Q: How does a small helical binder cover a greasy patch while also satisfying the charged side chains beside it? That is the problem at this site on the GlcG protein from Nitratireductor.

The target sequence is: MNSVTNIDLETTIRLLGLCAERAGEIGVAMSFSVVDTAGHPVAIHRMDGAGWATLGFAQGKATAAAAMRMPSADLGTRWKDFPALTTAATVLNNGHFVPLPGGFPLKVDGVVVGAIGASGGTGAQDADACLTGIAKLGGLDPQQ

The starting minibinder is: SIDREATEKVVKALKKLAKEAYEDLKELEEAEGGNGDQEQYDVARSMIDQLAARAEDLEALLN

The two are predicted to dock like this:
């Protein structure tokens, strides 16, 4: 048997609020999703006015970051010349595998405990909202 | 029947995708010189394995 540490709901809700606050400062309505280490949703935050597709993309970015334990933008760059690999992962995950900017693994002392994803702005705006929330929350490893 | 024909098409498509995904993963591993995180390669392989297994399960319905 083994022990797996996952982000809890209370921490997730605080993180989502901080990310949404940053999106509001940017002036963009976004959706956010936090998943655990198995890619199971912990909570979501859909800001009023976020586009209808944004939650699905946020979920897919979070899932990709959790599965591969790396930022979803970096995964997209890494797999750009391997479309069958990307397609297989997308099909397996029922469309929730989006290797595009805006997804980040959440780490404590180098150990992944979940992931967050965002959609609704540009890739840079989506990333800004996630990274700002992560930094403001405290207790998570800094992102590079 | 139409259901059998449609099922055969899906099985063929899934097997083709799995085969190409394995080839992509092998090419990725070679391109990275085996310097990538082995756990990440294992996760990617596991996803393809599961897809291939679903194709086999679906094919079994035709027998």
């Amino acid at each position: 048997m083994n022990s797996v540490t996952n982000i809890d709901l209370e921490t997730t809700i605080r993180l989502l609020g901080l990310c949404a606050e940053r999106a509001g400062e940017i002036g963009v309505a976004m959706s956010f999703s936090v998943v655990d280490t198995a890619g199971h949703p912990v909570a979501i935050h859909r800001m009023d006015g976020a586009g209808w597709a944004t939650l699905g993309f946020a979920q897919g970015k979070a899932t990709a970051a959790a599965a591969m334990r790396m930022p979803s933008a970096d995964l997209g760059t890494r797999w750009k010349d391997f479309p069958a690999l990307t397609t297989a992962a997308t099909v397996l995950n029922n469309g929730h595998f989006v290797p595009l900017p805006g997804g980040f693994p959440l780490k404590v002392d180098g150990v992944v405990v979940g992931a967050i994803g965002a959609s609704g702005g540009t890739g840079a705006q989506d990333a800004d909202a996630c990274l700002t929330g992560i930094a403001k929350l405290g207790g998570l490893d800094p992102q590079q | 029947s139409i259901d059998r024909e449609a099922t055969e098409k899906v099985v063929k498509a899934l097997k083709k995708l799995a085969k190409e995904a394995y080839e992509d993963l092998k090419e990725l591993e070679e391109a990275e010189g085996g310097n990538g995180d082995q756990e990440q390669y294992d996760v990617a392989r596991s996803m393809i394995d599961q897809l291939a297994a679903r194709a086999e399960d679906l094919e079994a319905l035709l027998n």

A: All structures and binding effects here are computed predictions, not measurements. The binder has 63 residues, so every higher number belongs to the target. On binder helix 1, Leu17 and Ala21 lie against the target around Ala84, Asp24 hydrogen bonds to the backbone of Ala84 and Leu85, Leu28 meets Phe82, and Glu32 forms a salt bridge with Arg78. On helix 2, Glu39 pairs with Arg69, while Met47 rests against Ala89, Leu92 and Phe97.

Q: What does L25Y/L28V/E32S do to the starting design?

A: Predicted affinity decreases sharply. In helix 1, Leu25 has no lasting target contact, but Leu28 touches Phe82 and Glu32 pairs with Arg78. The candidate cannot be placed reliably on the target, so its new contacts are unknown.

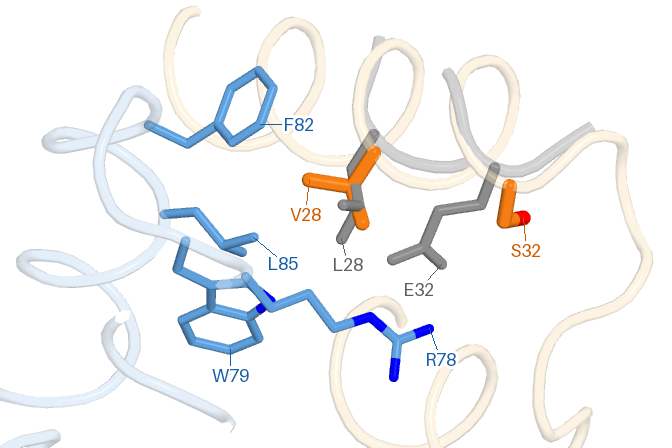
L28V/E32S is shown near target Arg78, Trp79, Phe82 and Leu85, with old side chains gray, new ones orange and target residues blue. These views use one predicted model apiece and draw its polar contacts as dashes; the text follows the consensus of the predictions, so the two can differ.

Q: And D37P/Q40E/M47D, again from the start?

A: This is expected to hurt badly. Loop residue Asp37 has no steady partner, whereas Gln40 hydrogen bonds to Arg78 and the Met68 backbone, and Met47 covers nonpolar surface. No dependable binding arrangement emerges. Stripping water from a charged Asp47 could be costly, though the substitutions are not separated.

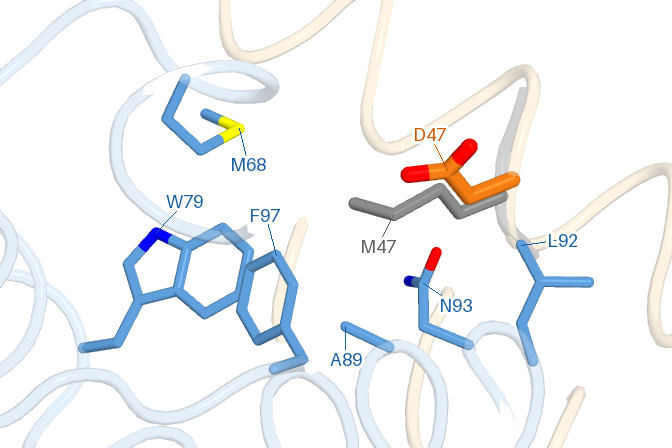
M47D, overlaid on the earlier design's pose, appears among target Met68, Trp79, Ala89, Leu92, Asn93 and Phe97.

Q: What about E32S alone?

A: Predicted affinity decreases steeply, and the binder's placement becomes uncertain. Serine is short and neutral, so it cannot replace the salt bridge from Glu32 to Arg78. That pairing probably anchors helix 1, and its loss could be enough to explain the first candidate.

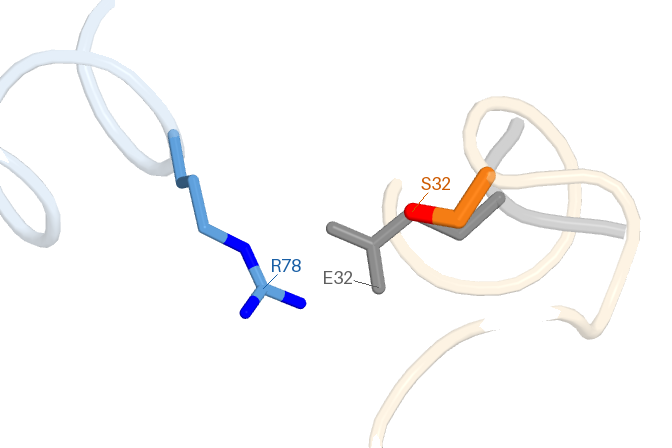
E32S is shown beside target Arg78.

Q: How does V43T fare?

A: It is expected to help, and this becomes the best design so far. In helix 2, Val43 touches target Ala67 and Met68, while Thr43 keeps only Met68. Threonine swaps a methyl for a hydroxyl, which may suit a partly exposed position, but the contacts do not explain the gain.

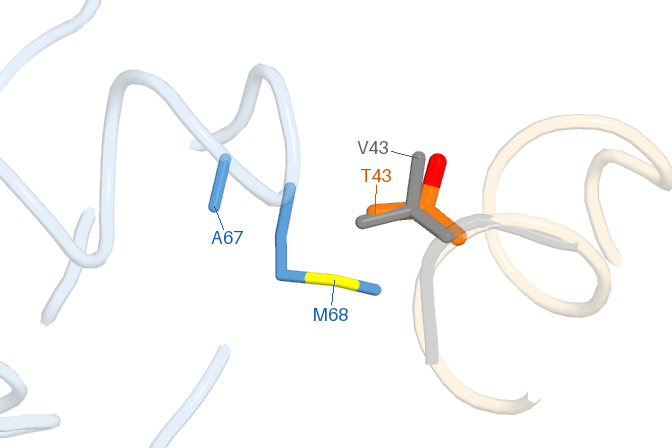
V43T is shown with target Ala67 and Met68.

Q: With Thr43 carried forward, what does L28E/E39Q/A44M do?

A: It brings a large decrease in predicted affinity. Glu28 still meets Phe82, reaches Leu85 and forms a salt bridge with Arg78, but Glu32 loses its own bridge to that arginine. Gln39 trades a salt bridge with Arg69 for a hydrogen bond. Met44 adds Met68 to alanine's contact with Trp79, while binder Ile48 leaves Leu85. The new contacts apparently do not repay those displaced.

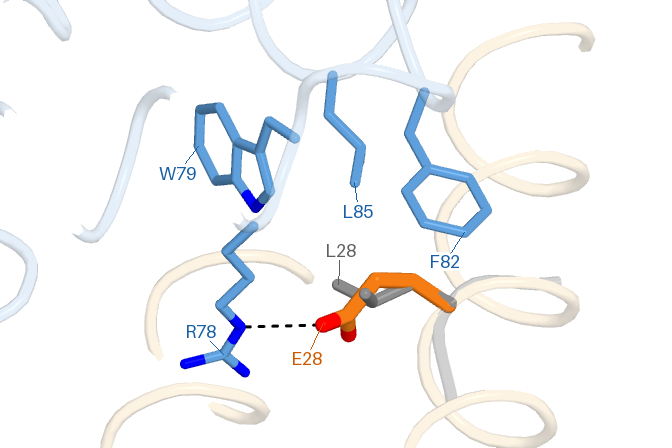
L28E appears with target Arg78, Trp79, Phe82 and Leu85.

Q: What happens with E32D/Q40E/M47D?

A: That candidate is expected to hurt severely. It alters both Glu32 and Gln40, partners of Arg78, and yields no trustworthy model of the complex. As before, aspartate looks ill suited to the nonpolar surface under Met47, but both candidates with M47D also contain Q40E, so the blame remains an inference.

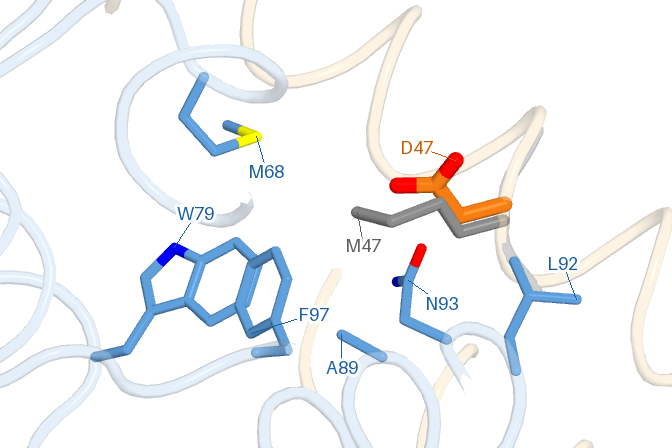
M47D is superimposed on the earlier design's pose beside target Met68, Trp79, Ala89, Leu92, Asn93 and Phe97.

Q: And A21E/Y41F/L51Q?

A: Predicted affinity decreases greatly, with no reliable placement. Ala21 sits against target Ala84, Leu51 covers Ala88 and Val91, and Tyr41 only grazes Arg78. Making two nonpolar contact residues charged or polar plausibly matters more than removing the tyrosine hydroxyl.

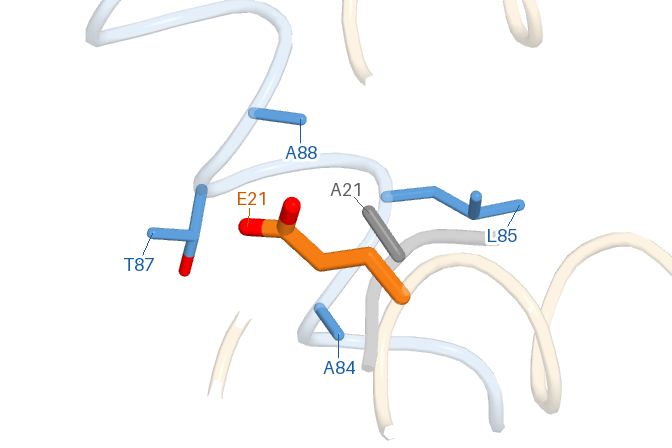
A21E is shown near target Ala84, Leu85, Thr87 and Ala88.

Q: What about A21N/D24E/E32D, all in helix 1?

A: Together they are expected to hurt a great deal. The new contacts cannot be read with confidence. Asp24 hydrogen bonds to the target backbone, which demands precise geometry, so glutamate's extra carbon may misplace the carboxylate. Asn21 could also crowd Ala84, and Asp32 has less reach toward Arg78.

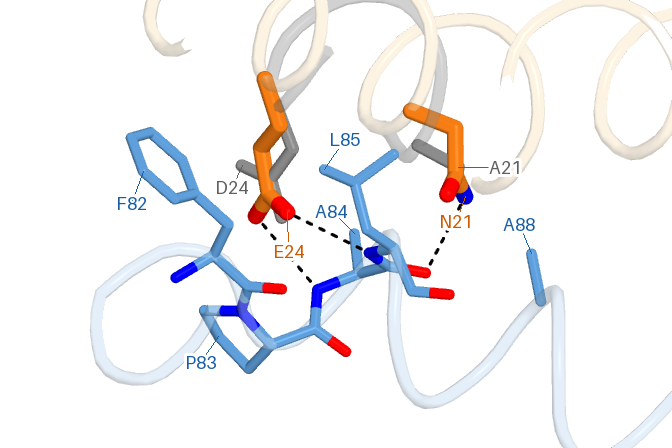
D24E/A21N appears with target Phe82, Pro83, Ala84, Leu85 and Ala88.

Q: How does K9E/E32D/S46D compare?

A: Predicted affinity decreases markedly, and the contacts do not show why. Asp32 retains the salt bridge with Arg78, and binder Leu28 gains a contact with that arginine. Positions 9 and 46 have no steady target partner before or after. Added negative charge or less stable helices are possible causes.

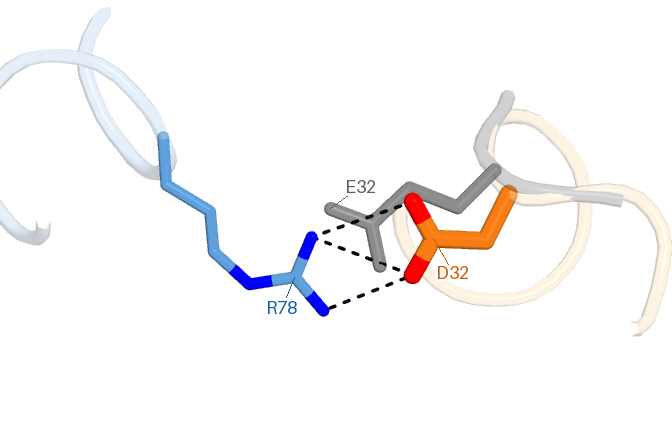
E32D is shown next to target Arg78.

Q: What does L51F do?

A: It is expected to hurt. On helix 2, Phe51 touches the same Ala88 and Val91 as leucine. The larger ring finds no additional partner, and its flat, rigid shape may fit that surface less well.

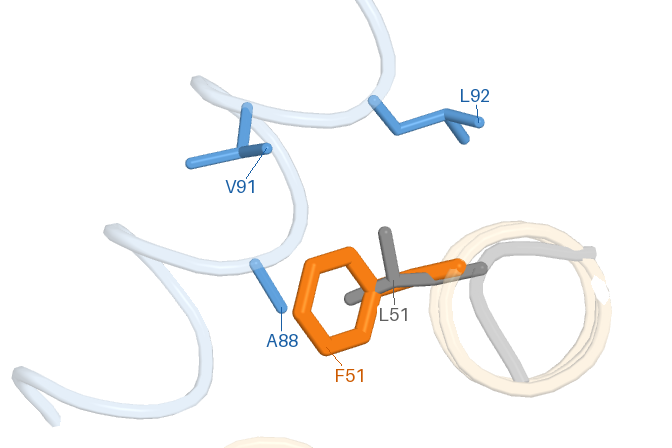
L51F appears beside target Ala88, Val91 and Leu92.

Q: And V10E/K26G/Q40E?

A: Predicted affinity increases, so all three join Thr43 in the best design so far. Positions 10 and 26 remain without steady target contacts. Glu40 gives up glutamine's hydrogen bond to the Met68 backbone, but turns the hydrogen bond with Arg78 into a salt bridge, hydrogen bonds to Trp79 and lies against Met68 and Met70.

Elsewhere, Asp24 loses its hydrogen bond to Leu85, Ile48 loses contact with Leu85, and a salt bridge that Asp37 makes with Arg69 in the preceding design disappears. Glu40 is the likeliest source of the gain, though it is not isolated. Its presence here also strengthens the case against M47D.

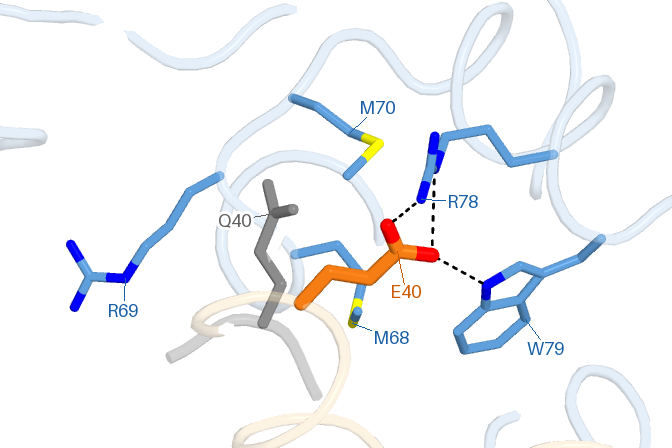
Q40E is shown among target Met68, Arg69, Met70, Arg78 and Trp79.

Q: From there, what does E39I/Y41H/R54V do?

A: These helix 2 substitutions are expected to hurt substantially. Ile39 still touches Arg69 but cannot pair with its charge. His41, like tyrosine, only brushes Arg78. Val54 loses arginine's faint contact with Val91, and binder Leu51 also parts from Val91. Both the missing salt bridge and the looser packing may contribute.

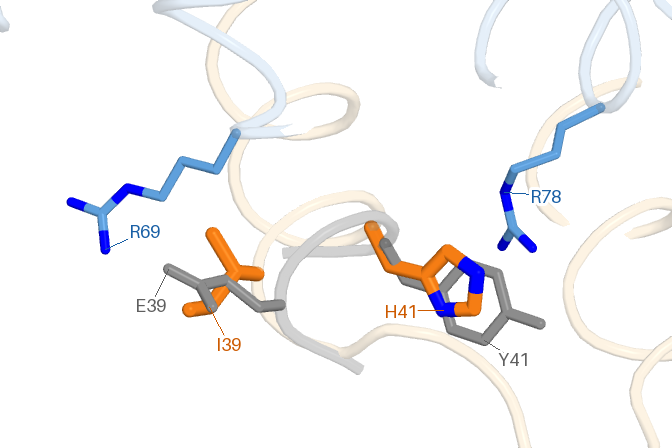
E39I/Y41H appears with target Arg69 and Arg78.

Q: What about A31K/E32D/D37P?

A: This combination is expected to help, and it is carried forward. Ala31 has no steady partner, whereas Lys31 forms a salt bridge with target Asp81 and leans on Phe82, despite the nearby positive charge of Lys80. Asp32 preserves the bridge to Arg78. In the loop, Asp37 only skims Met70 and Arg78, while Pro37 settles against Arg78 and may stiffen the backbone. E32D and D37P also occur in much poorer candidates, so a group's outcome need not apply to each member.

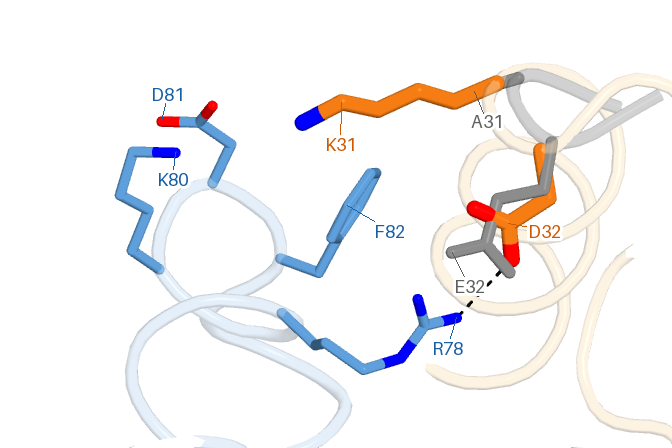
A31K/E32D is shown with target Arg78, Lys80, Asp81 and Phe82.

Q: How does G33N fare?

A: Predicted affinity is essentially unchanged, and Gly33 stays. Neither residue at this loop position makes a lasting contact with the target, which fits the neutral result.

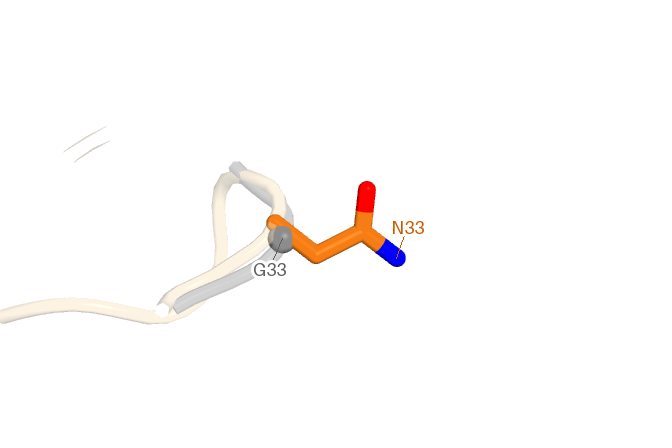
G33N is shown with no target residue close enough to draw.

Q: And L28V by itself?

A: Predicted affinity decreases. Val28 still touches Phe82, and binder Lys31 no longer sits near the like charge of Lys80, so the contacts offer no clear cause. Valine is shorter and less favorable in helices than leucine, and may cover the ring less fully.

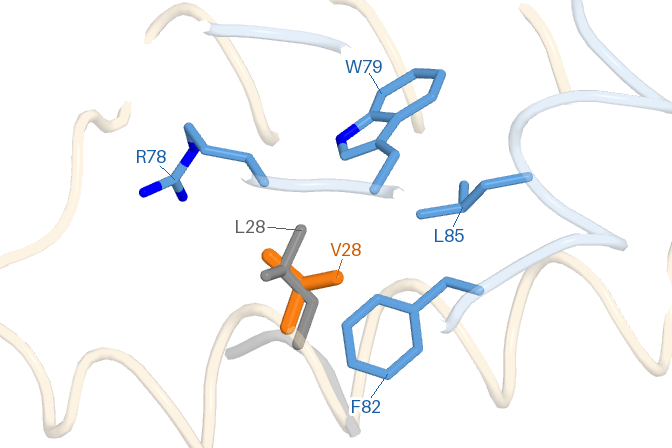
L28V appears near target Arg78, Trp79, Phe82 and Leu85.

Q: What does K9R/E39F/M47F do?

A: It leaves predicted affinity about level and is not kept. Position 9 still has no steady partner. Phe39 loses the salt bridge but lies against Arg69 and Met68. Phe47 keeps methionine's contacts with Ala89, Leu92 and Phe97 and adds Met68, while binder Asp24 loses its packing against Leu85. Gains and losses may cancel.

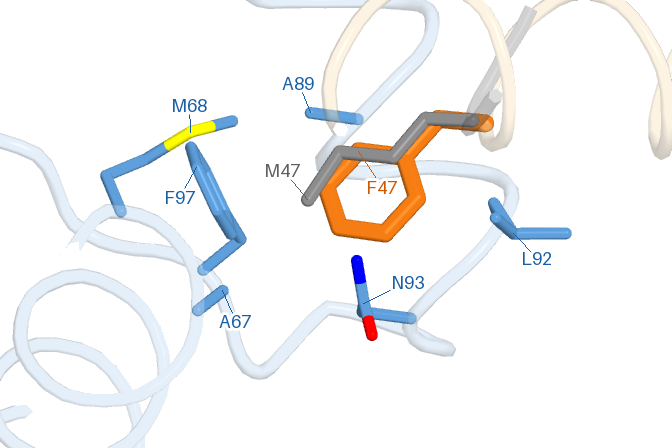
M47F is shown among target Ala67, Met68, Ala89, Leu92, Asn93 and Phe97.

Q: And A21W/D24F/L28F?

A: These are expected to hurt heavily, leaving no credible bound arrangement. Tryptophan is probably too large where Ala21 meets Ala84, and a phenylalanine side chain cannot make the hydrogen bonds from Asp24 to the target backbone. Phe28 adds further bulk where leucine meets Phe82.

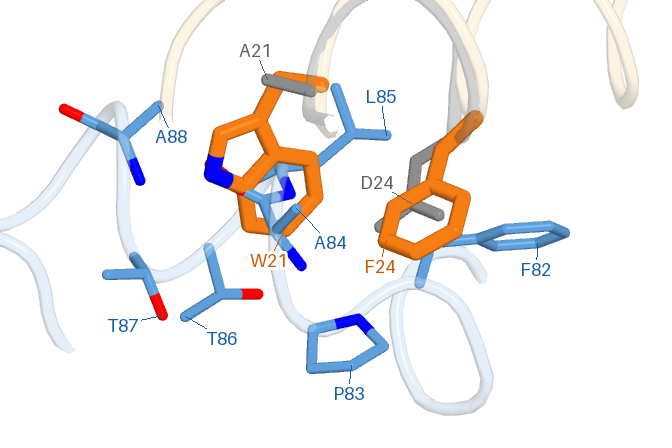
A21W/D24F, overlaid on the earlier design's pose, appears with target Phe82, Pro83, Ala84, Leu85, Thr86, Thr87 and Ala88.

Q: Which design is best overall?

A: The one carrying V10E/K26G/A31K/E32D/D37P/Q40E/V43T. Its predicted affinity is far above the start's, and its interface is modelled with confidence.

Its sequence is: SIDREATEKEVKALKKLAKEAYEDLGELEEKDGGNGPQEEYDTARSMIDQLAARAEDLEALLN

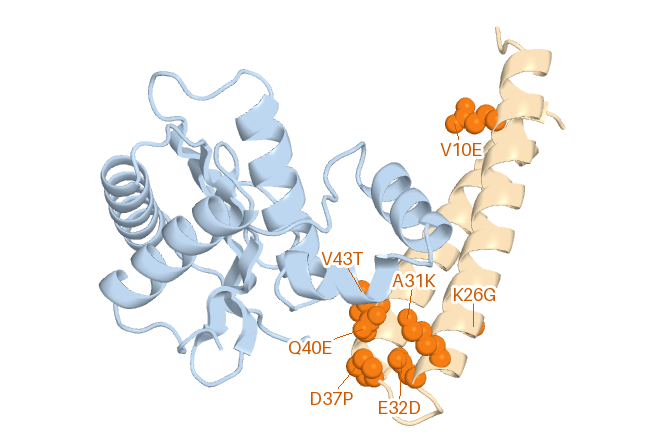
The whole final complex shows the target in pale blue and the binder in pale orange, with side chains that differ from the start as orange spheres.

Q: What does this target want from a binder?

A: The predictions favor nonpolar packing bordered by matched charges. Target Arg78 takes acidic partners at binder positions 32 and 40, with Pro37 alongside. Glu39 pairs with Arg69 and Lys31 with Asp81. Among these, only the need for an acid at 32 has support from a single substitution.

On helix 1, they favor Leu17 and a small Ala21 against Ala84, Asp24 for backbone hydrogen bonds, and Leu28 on Phe82. On helix 2, they favor Thr43 beside Met68, methionine or possibly phenylalanine at 47 against Ala89, Leu92 and Phe97, and Leu51 on Ala88 and Val91.

They argue directly against serine at 32, valine at 28 and phenylalanine at 51. Less certainly, because those substitutions come in groups, they also disfavor charged or polar side chains at 21, 28, 47 and 51, added bulk at 21 and 24, and giving up the Arg69 salt bridge without new packing in return.